The starting design is a 73-residue minibinder that lays one strand along a strand of its target and rests a helix against the neighbouring helices. The target is a CinA C-terminal domain-containing protein from leotiomyceta, possibly just one domain of it. All the structures and binding effects described here come from computer prediction, with no laboratory measurement behind them.

Target sequence: MSTQPDHDFPPAELRPILHQISTLLKSRNETVSIAETAAGGLISSSILSTPGASSIYKGGLTLYTLPSRIAFAGWSQETISNYKGPTTEIVTGLARHVRKDLESTYTIAESGTAGPTGGATPNRKPGDVIKGEARL

Starting design: GGIYRAFTVRDNTVVEPFPRLTVNSLAKAFKVFIDAINYAEELERAERRGDREAERRARERLLANARAVMAEP

In the binder's first strand, Ala6 and Thr8 form backbone hydrogen bonds with target Ala109 and Thr107. Its first helix sets Phe30, Phe33, Ile34 and Ile37 on a largely hydrophobic surface around target Ile21, Leu24 and Tyr106, while binder Glu41 and Glu44 form salt bridges with target Arg28. Each trial is compared with the baseline, meaning the best design so far.

The first trial changes Ile37 to Trp. The isoleucine sits against target Leu24, Leu25 and Tyr106. In summary, the prediction is a large setback. The variant cannot be placed reliably on the target, so its contacts are unknown, but the indole is probably too bulky for this spot. Ile37 stays.

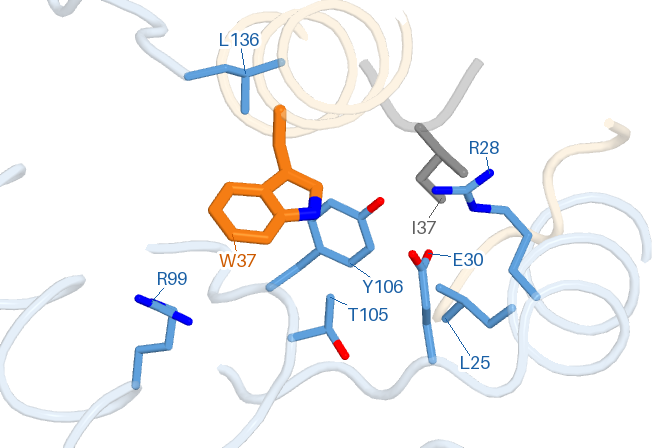
Ile37 to Trp, overlaid on the earlier pose near target Leu25, Arg28 and Tyr106, with the old side chain gray, the new one orange and target residues blue. These views use one predicted model apiece and draw its polar contacts as dashes; the text counts only contacts that most of the models share.

Next comes Ile3 to Asn, in the binder's opening loop, where isoleucine only grazes target residues Glu110 through Thr113. With this edit, the binder is predicted to hold about as tightly as the baseline. Asparagine meets target Gly112 and hydrogen-bonds to the Thr113 backbone, a gain perhaps offset by the cost of taking its amide out of water. The edit is set aside.

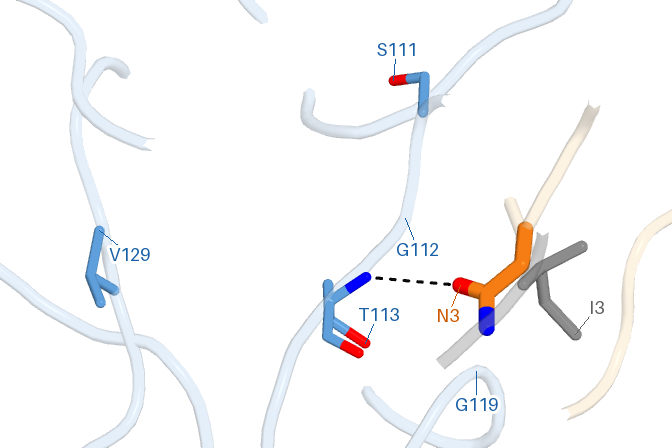
Ile3 to Asn beside target Ser111, Gly112 and Thr113.

Arg5 to Val alters a first-strand residue that brushes target Val91, Ala109 and Glu110. The edit is expected to strengthen the complex. Valine packs against target Glu110 and the binder shifts, with its Asp11 and Thr13 gaining backbone hydrogen bonds to target Gly132 and Ile130. Valine's branched side chain favors strand geometry, which may help the backbones pair. This design becomes the baseline.

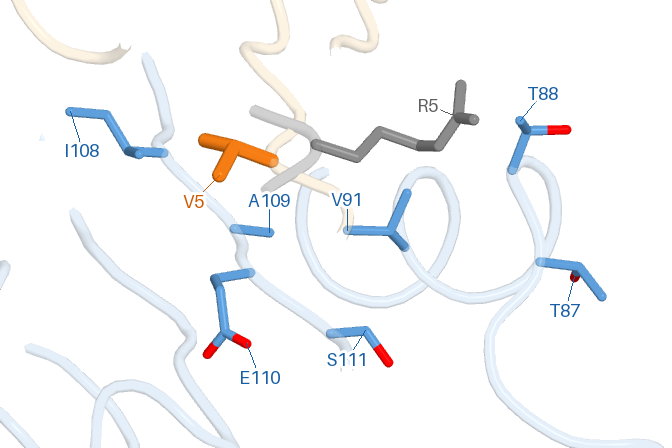
Arg5 to Val near target Val91, Ala109 and Glu110.

One position earlier, Tyr4 to Leu replaces a ring that touches target Pro86, Thr87, Thr88, Val91, Pro122 and Arg124. Given this edit, expected binding is essentially unaltered. Leucine retains only target Thr87 and Val91, along with the backbone bond to Ser111, so that smaller footprint may be enough. Tyr4 remains.

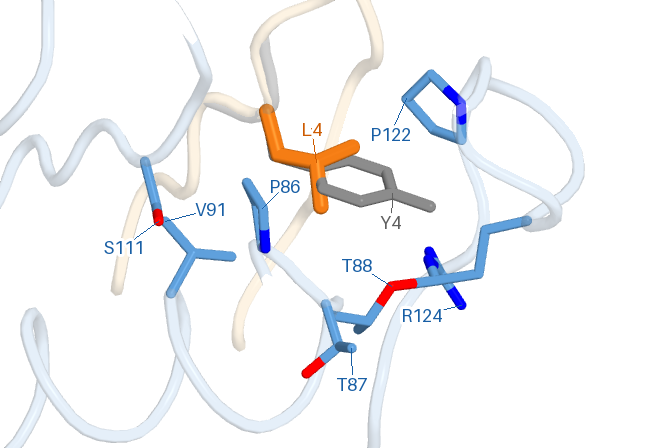
Tyr4 to Leu among target Thr87, Val91, Ser111 and Pro122.

Arg57 to Glu reverses a charge in the binder's second helix, at a position with no lasting target contact. The computed result is a neutral change. Glutamate also stays clear of the target, which probably explains why the charge matters little, although nearby binder Glu55 gains a salt bridge to target Lys131. The baseline keeps Arg57.

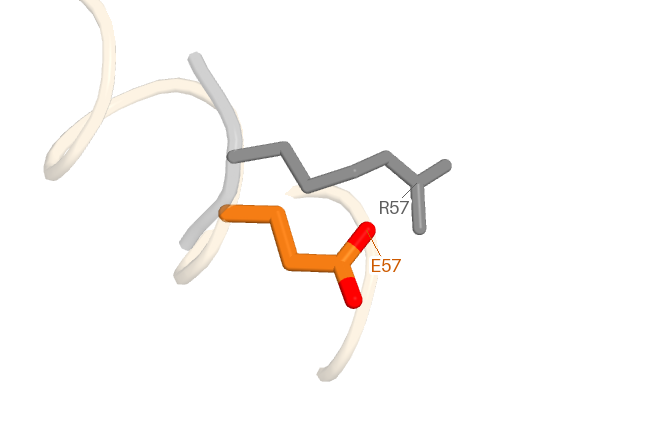
Arg57 to Glu, with no target residue close enough to draw.

Ile37 to Tyr returns to the first helix, where the isoleucine now touches target Leu24, Leu25, Arg28 and Tyr106. This variant is predicted to bind far more loosely. Tyrosine reaches all four residues and even adds hydrogen bonds to target Arg28 and the Leu24 backbone, but binder Glu41 stops packing against Arg28. Taken with the tryptophan result, this suggests that large aromatic rings fit poorly here, whatever bonds they add. Ile37 is retained.

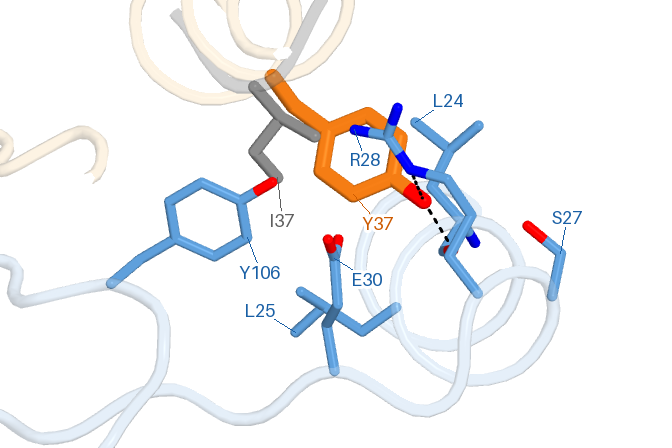
Ile37 to Tyr against target Leu24, Leu25, Arg28 and Tyr106.

In the second helix, Leu62 to Ile reshapes a side chain that has no persistent partner on the target. The complex is expected to be about as stable as before. Isoleucine reaches target Val129, while binder Glu16 loses its hydrogen bond to the backbone of target Gly127, so small gains and losses may cancel. The edit is dropped.

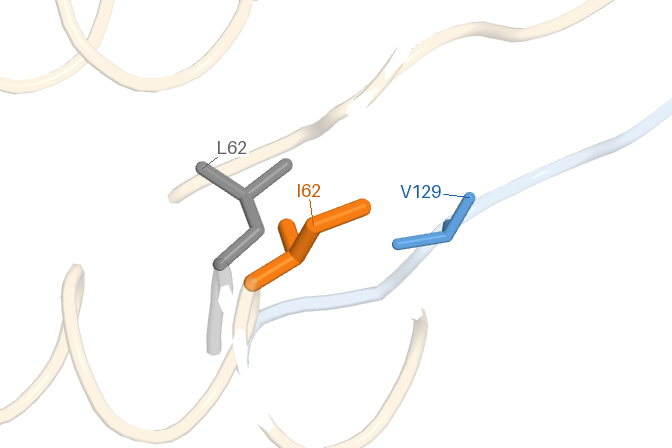
Leu62 to Ile near target Val129.

Next door, Leu63 to Val shortens a residue resting on target Gly127 and Val129. With valine there, modelled binding is much the same. Both contacts become faint, suggesting that they contribute little in this pose. Leu63 stays.

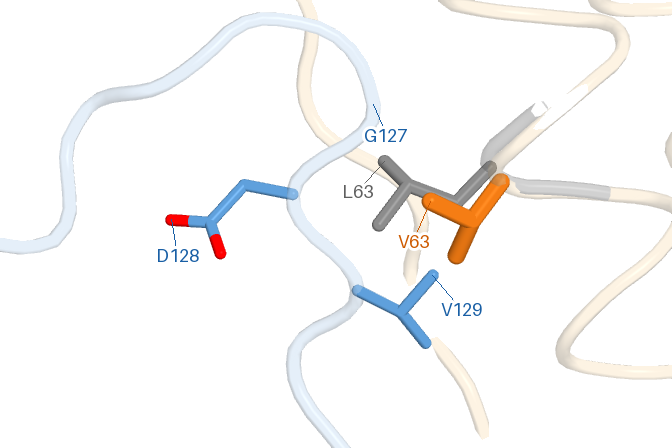
Leu63 to Val beside target Gly127, Asp128 and Val129.

Val14 to Leu lengthens a second-strand residue that lightly touches target Asp128 and Val129. The prediction here is an improvement. Leucine itself makes no steady target contact. Elsewhere, binder Thr8 gains contacts with target Ala95 and Thr107, and binder Asn12 with target Leu136, while the backbone bonds to target Gly132 and Ile130 disappear. These mixed changes do not clearly explain the gain. Leu14 joins Val5 in the baseline.

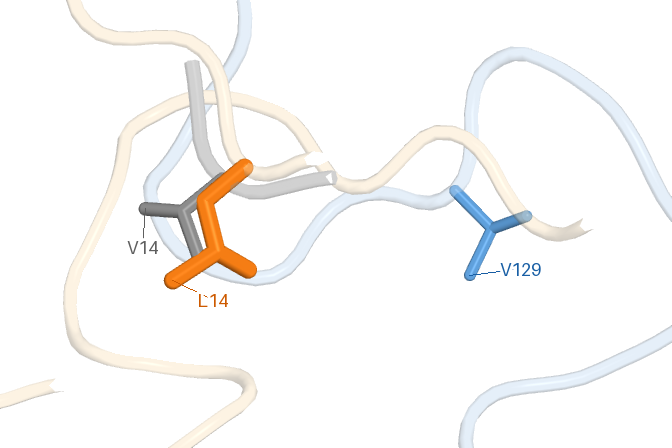
Val14 to Leu near target Val129.

The next trial pairs Ile3 to Asn with Ala36 to Phe. Ile3 now lies against target Glu110 and Gly112, while Ala36, in the first helix, has no regular partner. The pair is predicted to make the binder hold more tightly. Asn3 hydrogen-bonds to the backbones of target Thr113 and Gly118, and Phe36 meets target Tyr106. The pose shifts, restoring the bond from binder Asp11 to target Gly132 and adding one from binder Thr13 to target Arg96.

Because Asn3 alone was neutral earlier, the new aromatic packing is a tempting explanation. However, that was on a different baseline, and Phe36 is not tested alone, so the credit belongs to the pair. Both edits are carried forward.

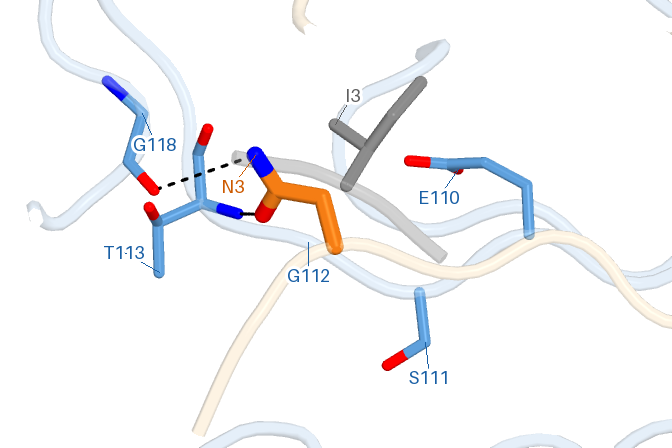
Ile3 to Asn with target Glu110, Gly112, Thr113 and Gly118.

Leu14 to Val restores the original residue at a position where leucine now packs against target Val129. The reversal is expected to weaken the complex. Valine only skims target Asp128 and Val129. Leucine is thus preferred in both backgrounds, perhaps through its reach or its effect on how the binder's strands settle, since its earlier advantage came without direct contact. Leu14 is kept.

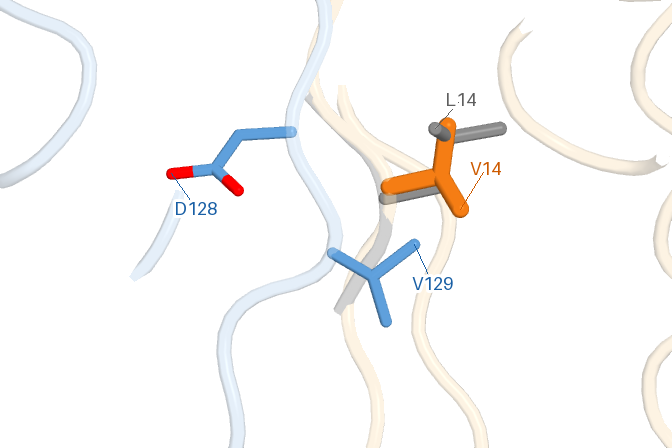
Leu14 to Val beside target Asp128 and Val129.

Phe33 to Ile changes a first-helix residue that lies among target Ile21, Val32, Tyr106 and Ile108. Given this edit, predicted binding is greatly diminished. Isoleucine keeps target Ile21 and Ile108 but loses Val32 and Tyr106, and more distant packing on target Asp128 and Val129 also falls away. Hydrophobic character alone seems insufficient, and the ring's length and breadth probably let it span this patch. Phe33 remains.

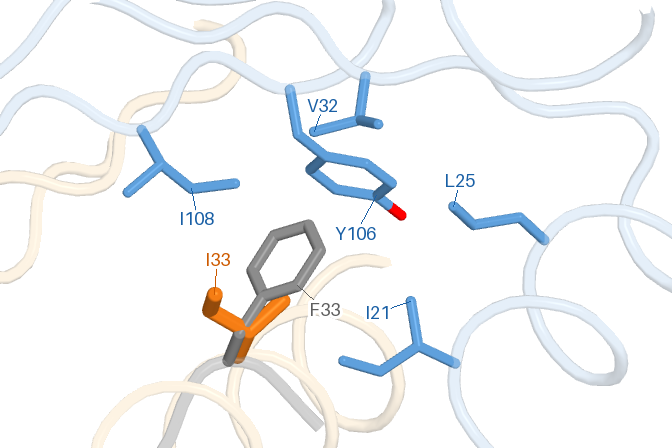
Phe33 to Ile among target Ile21, Val32, Tyr106 and Ile108.

Asn24 to Asp adds a negative charge near the start of the first helix, where asparagine just reaches target Glu13. In the prediction, this amounts to a neutral change. Aspartate sits close to the like charge of Glu13, but water may screen the repulsion at this edge of the interface. The baseline keeps Asn24.

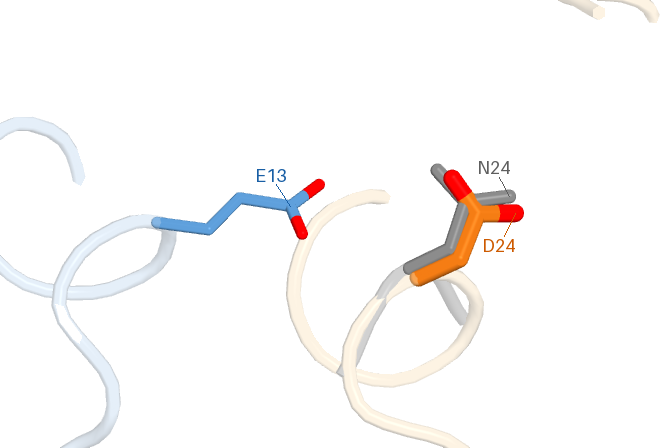
Asn24 to Asp near target Glu13.

Phe30 to Leu removes a first-helix ring that contacts target Leu18, Ile21, Ile43, Ser46 and Ile47. The variant is predicted to bind much like the baseline. Leucine holds on to just Leu18 and Ile21, which may be the contacts that matter most here. A broad footprint evidently need not make a residue irreplaceable. With no gain, Phe30 stays.

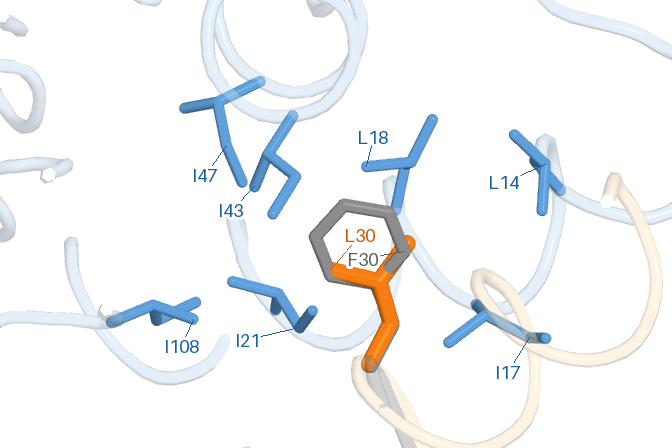
Phe30 to Leu among target Leu18, Ile21, Ile43 and Ile47.

Asn3 to Arg and Asp11 to Ala change two binder loops together. Asn3 bonds to the backbones of target Thr113 and Gly118, while Asp11 pairs with the backbone of target Gly132 and touches Glu133. These edits are expected to weaken the complex severely. Arg3 trades its backbone partners for a salt bridge with target Glu110, and Ala11 merely grazes target Arg96. The pose shifts, and binder Val15 loses its backbone pairing with target Asp128. Lost anchoring is a plausible cause, though neither edit can be blamed alone. Both are discarded.

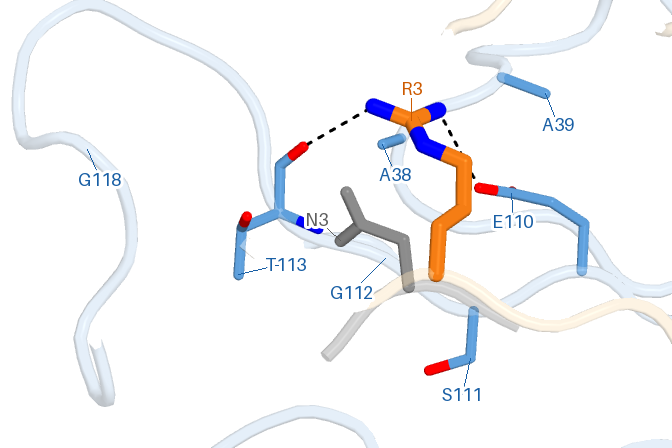
Asn3 to Arg near target Glu110, Gly112, Thr113 and Gly118.

Asn12 to Gln extends a second-strand side chain in glancing contact with target Val129, Ile130 and Lys131. With the longer amide, expected binding is about the same. Glutamine still only brushes Ile130 and Lys131, as might be expected of a conservative edit at a peripheral position. Asn12 remains.

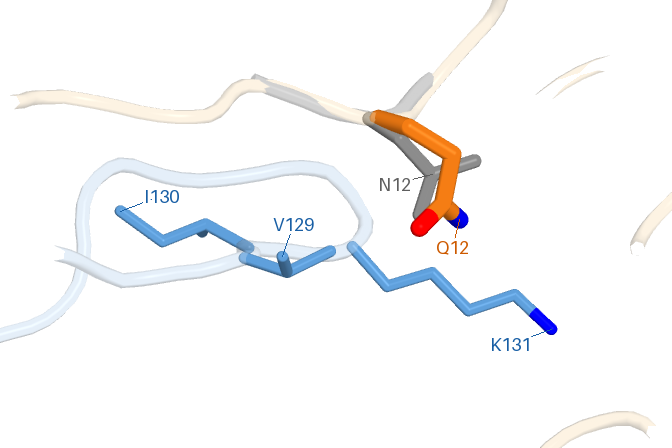
Asn12 to Gln beside target Val129, Ile130 and Lys131.

Ala6 to Trp enlarges a first-strand residue that touches target Val91 and pairs with the backbone of Ala109. The computed outcome is a major setback. Tryptophan contacts target Ile108, but both original interactions are gone, and binder Asn3 and Tyr4 lose contacts too. The large ring probably pries the paired strands apart. Ala6 is retained.

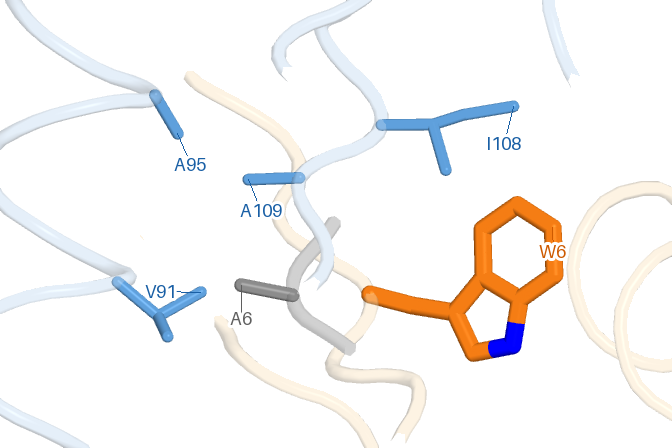
Ala6 to Trp among target Val91, Ala95, Ile108 and Ala109.

Asn3 to Ala comes with Leu26 to Phe. The asparagine bonds to target Thr113 and Gly118, and the first-helix leucine rests on target Leu14. This combination is predicted to bind about as well as the baseline. Ala3 gives up the hydrogen bonds and binder Thr8 loses packing, while Phe26 extends its reach to target Ala39, Leu42 and Ile43. A gain may be balancing a loss, or both edits may matter little. Neither is adopted.

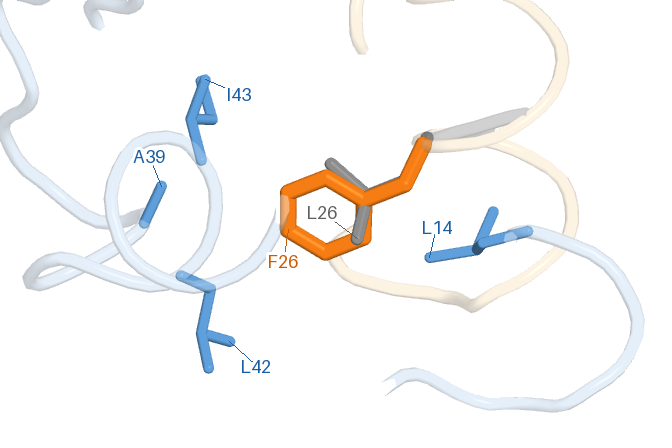
Leu26 to Phe among target Leu14, Ala39, Leu42 and Ile43.

Tyr4 to Asp is combined with Asp11 to Ser. Tyr4 lies against target Thr87, Thr88 and Val91, and Asp11 against target Gly132 and Glu133. Together, the edits are expected to leave the complex much weaker. Asp4 keeps only the backbone bond to target Ser111, Ser11 has no stable contact, and the pose shifts. Placing a charge by a partly hydrophobic patch and releasing the loop could both contribute, but their effects cannot be separated. The baseline stands.

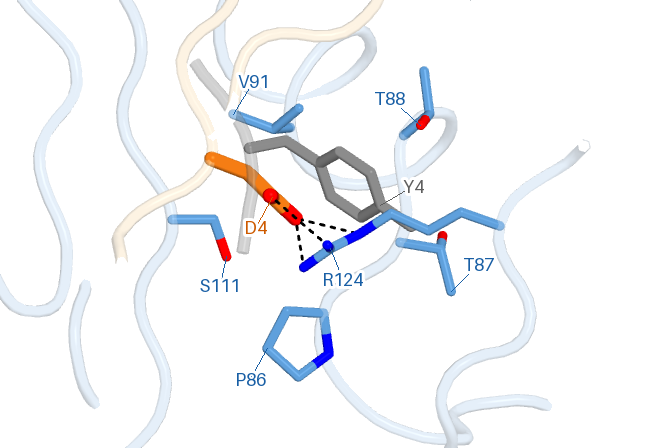
Tyr4 to Asp near target Thr87, Thr88, Val91 and Ser111.

The best design overall carries Ile3 to Asn, Arg5 to Val, Val14 to Leu and Ala36 to Phe. It is predicted to bind far better than the starting design, and its interface is modelled with confidence.

Final design: GGNYVAFTVRDNTLVEPFPRLTVNSLAKAFKVFIDFINYAEELERAERRGDREAERRARERLLANARAVMAEP

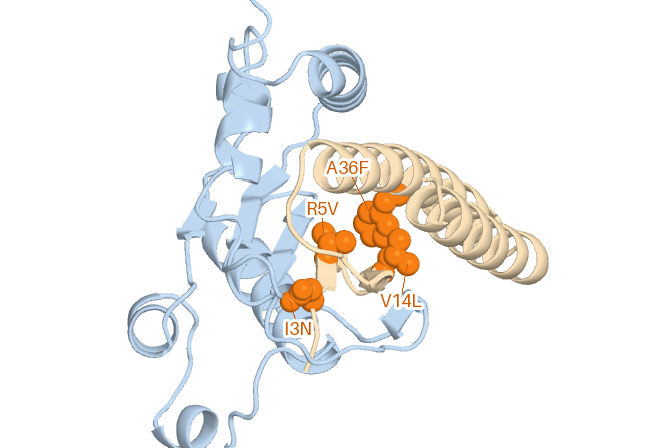
The whole final complex, with the target pale blue, the binder pale orange and the side chains that differ from the start as orange spheres.

For this target, the predictions favor a binder that combines backbone pairing with a well-fitted hydrophobic helix. Binder positions 4, 6 and 8 pair with target Ser111, Ala109 and Thr107, while positions 11, 13 and 15 pair with target Gly132, Ile130 and Asp128. Along these strands, the favored side chains are tyrosine or leucine at 4, valine over arginine at 5, a small alanine at 6 and leucine over valine at 14. Asn3 suits the exposed backbone of a target loop, though it does not appear essential. Asp11 is prudent to keep, since both variants lacking it fare far worse, albeit each with a second edit.

On the binder's first helix, the predictions favor phenylalanine at 33 and a compact isoleucine at 37. Both surround target Tyr106 together with Phe36, whose benefit is seen only alongside Asn3. Position 30 accepts phenylalanine or leucine, and the untested Glu41 and Glu44 complement target Arg28. The edits tried in the second helix and at positions 12 and 24 make little difference. What the predictions most clearly advise against is a large aromatic ring at position 6 or 37, or a shorter side chain in place of the ring at 33.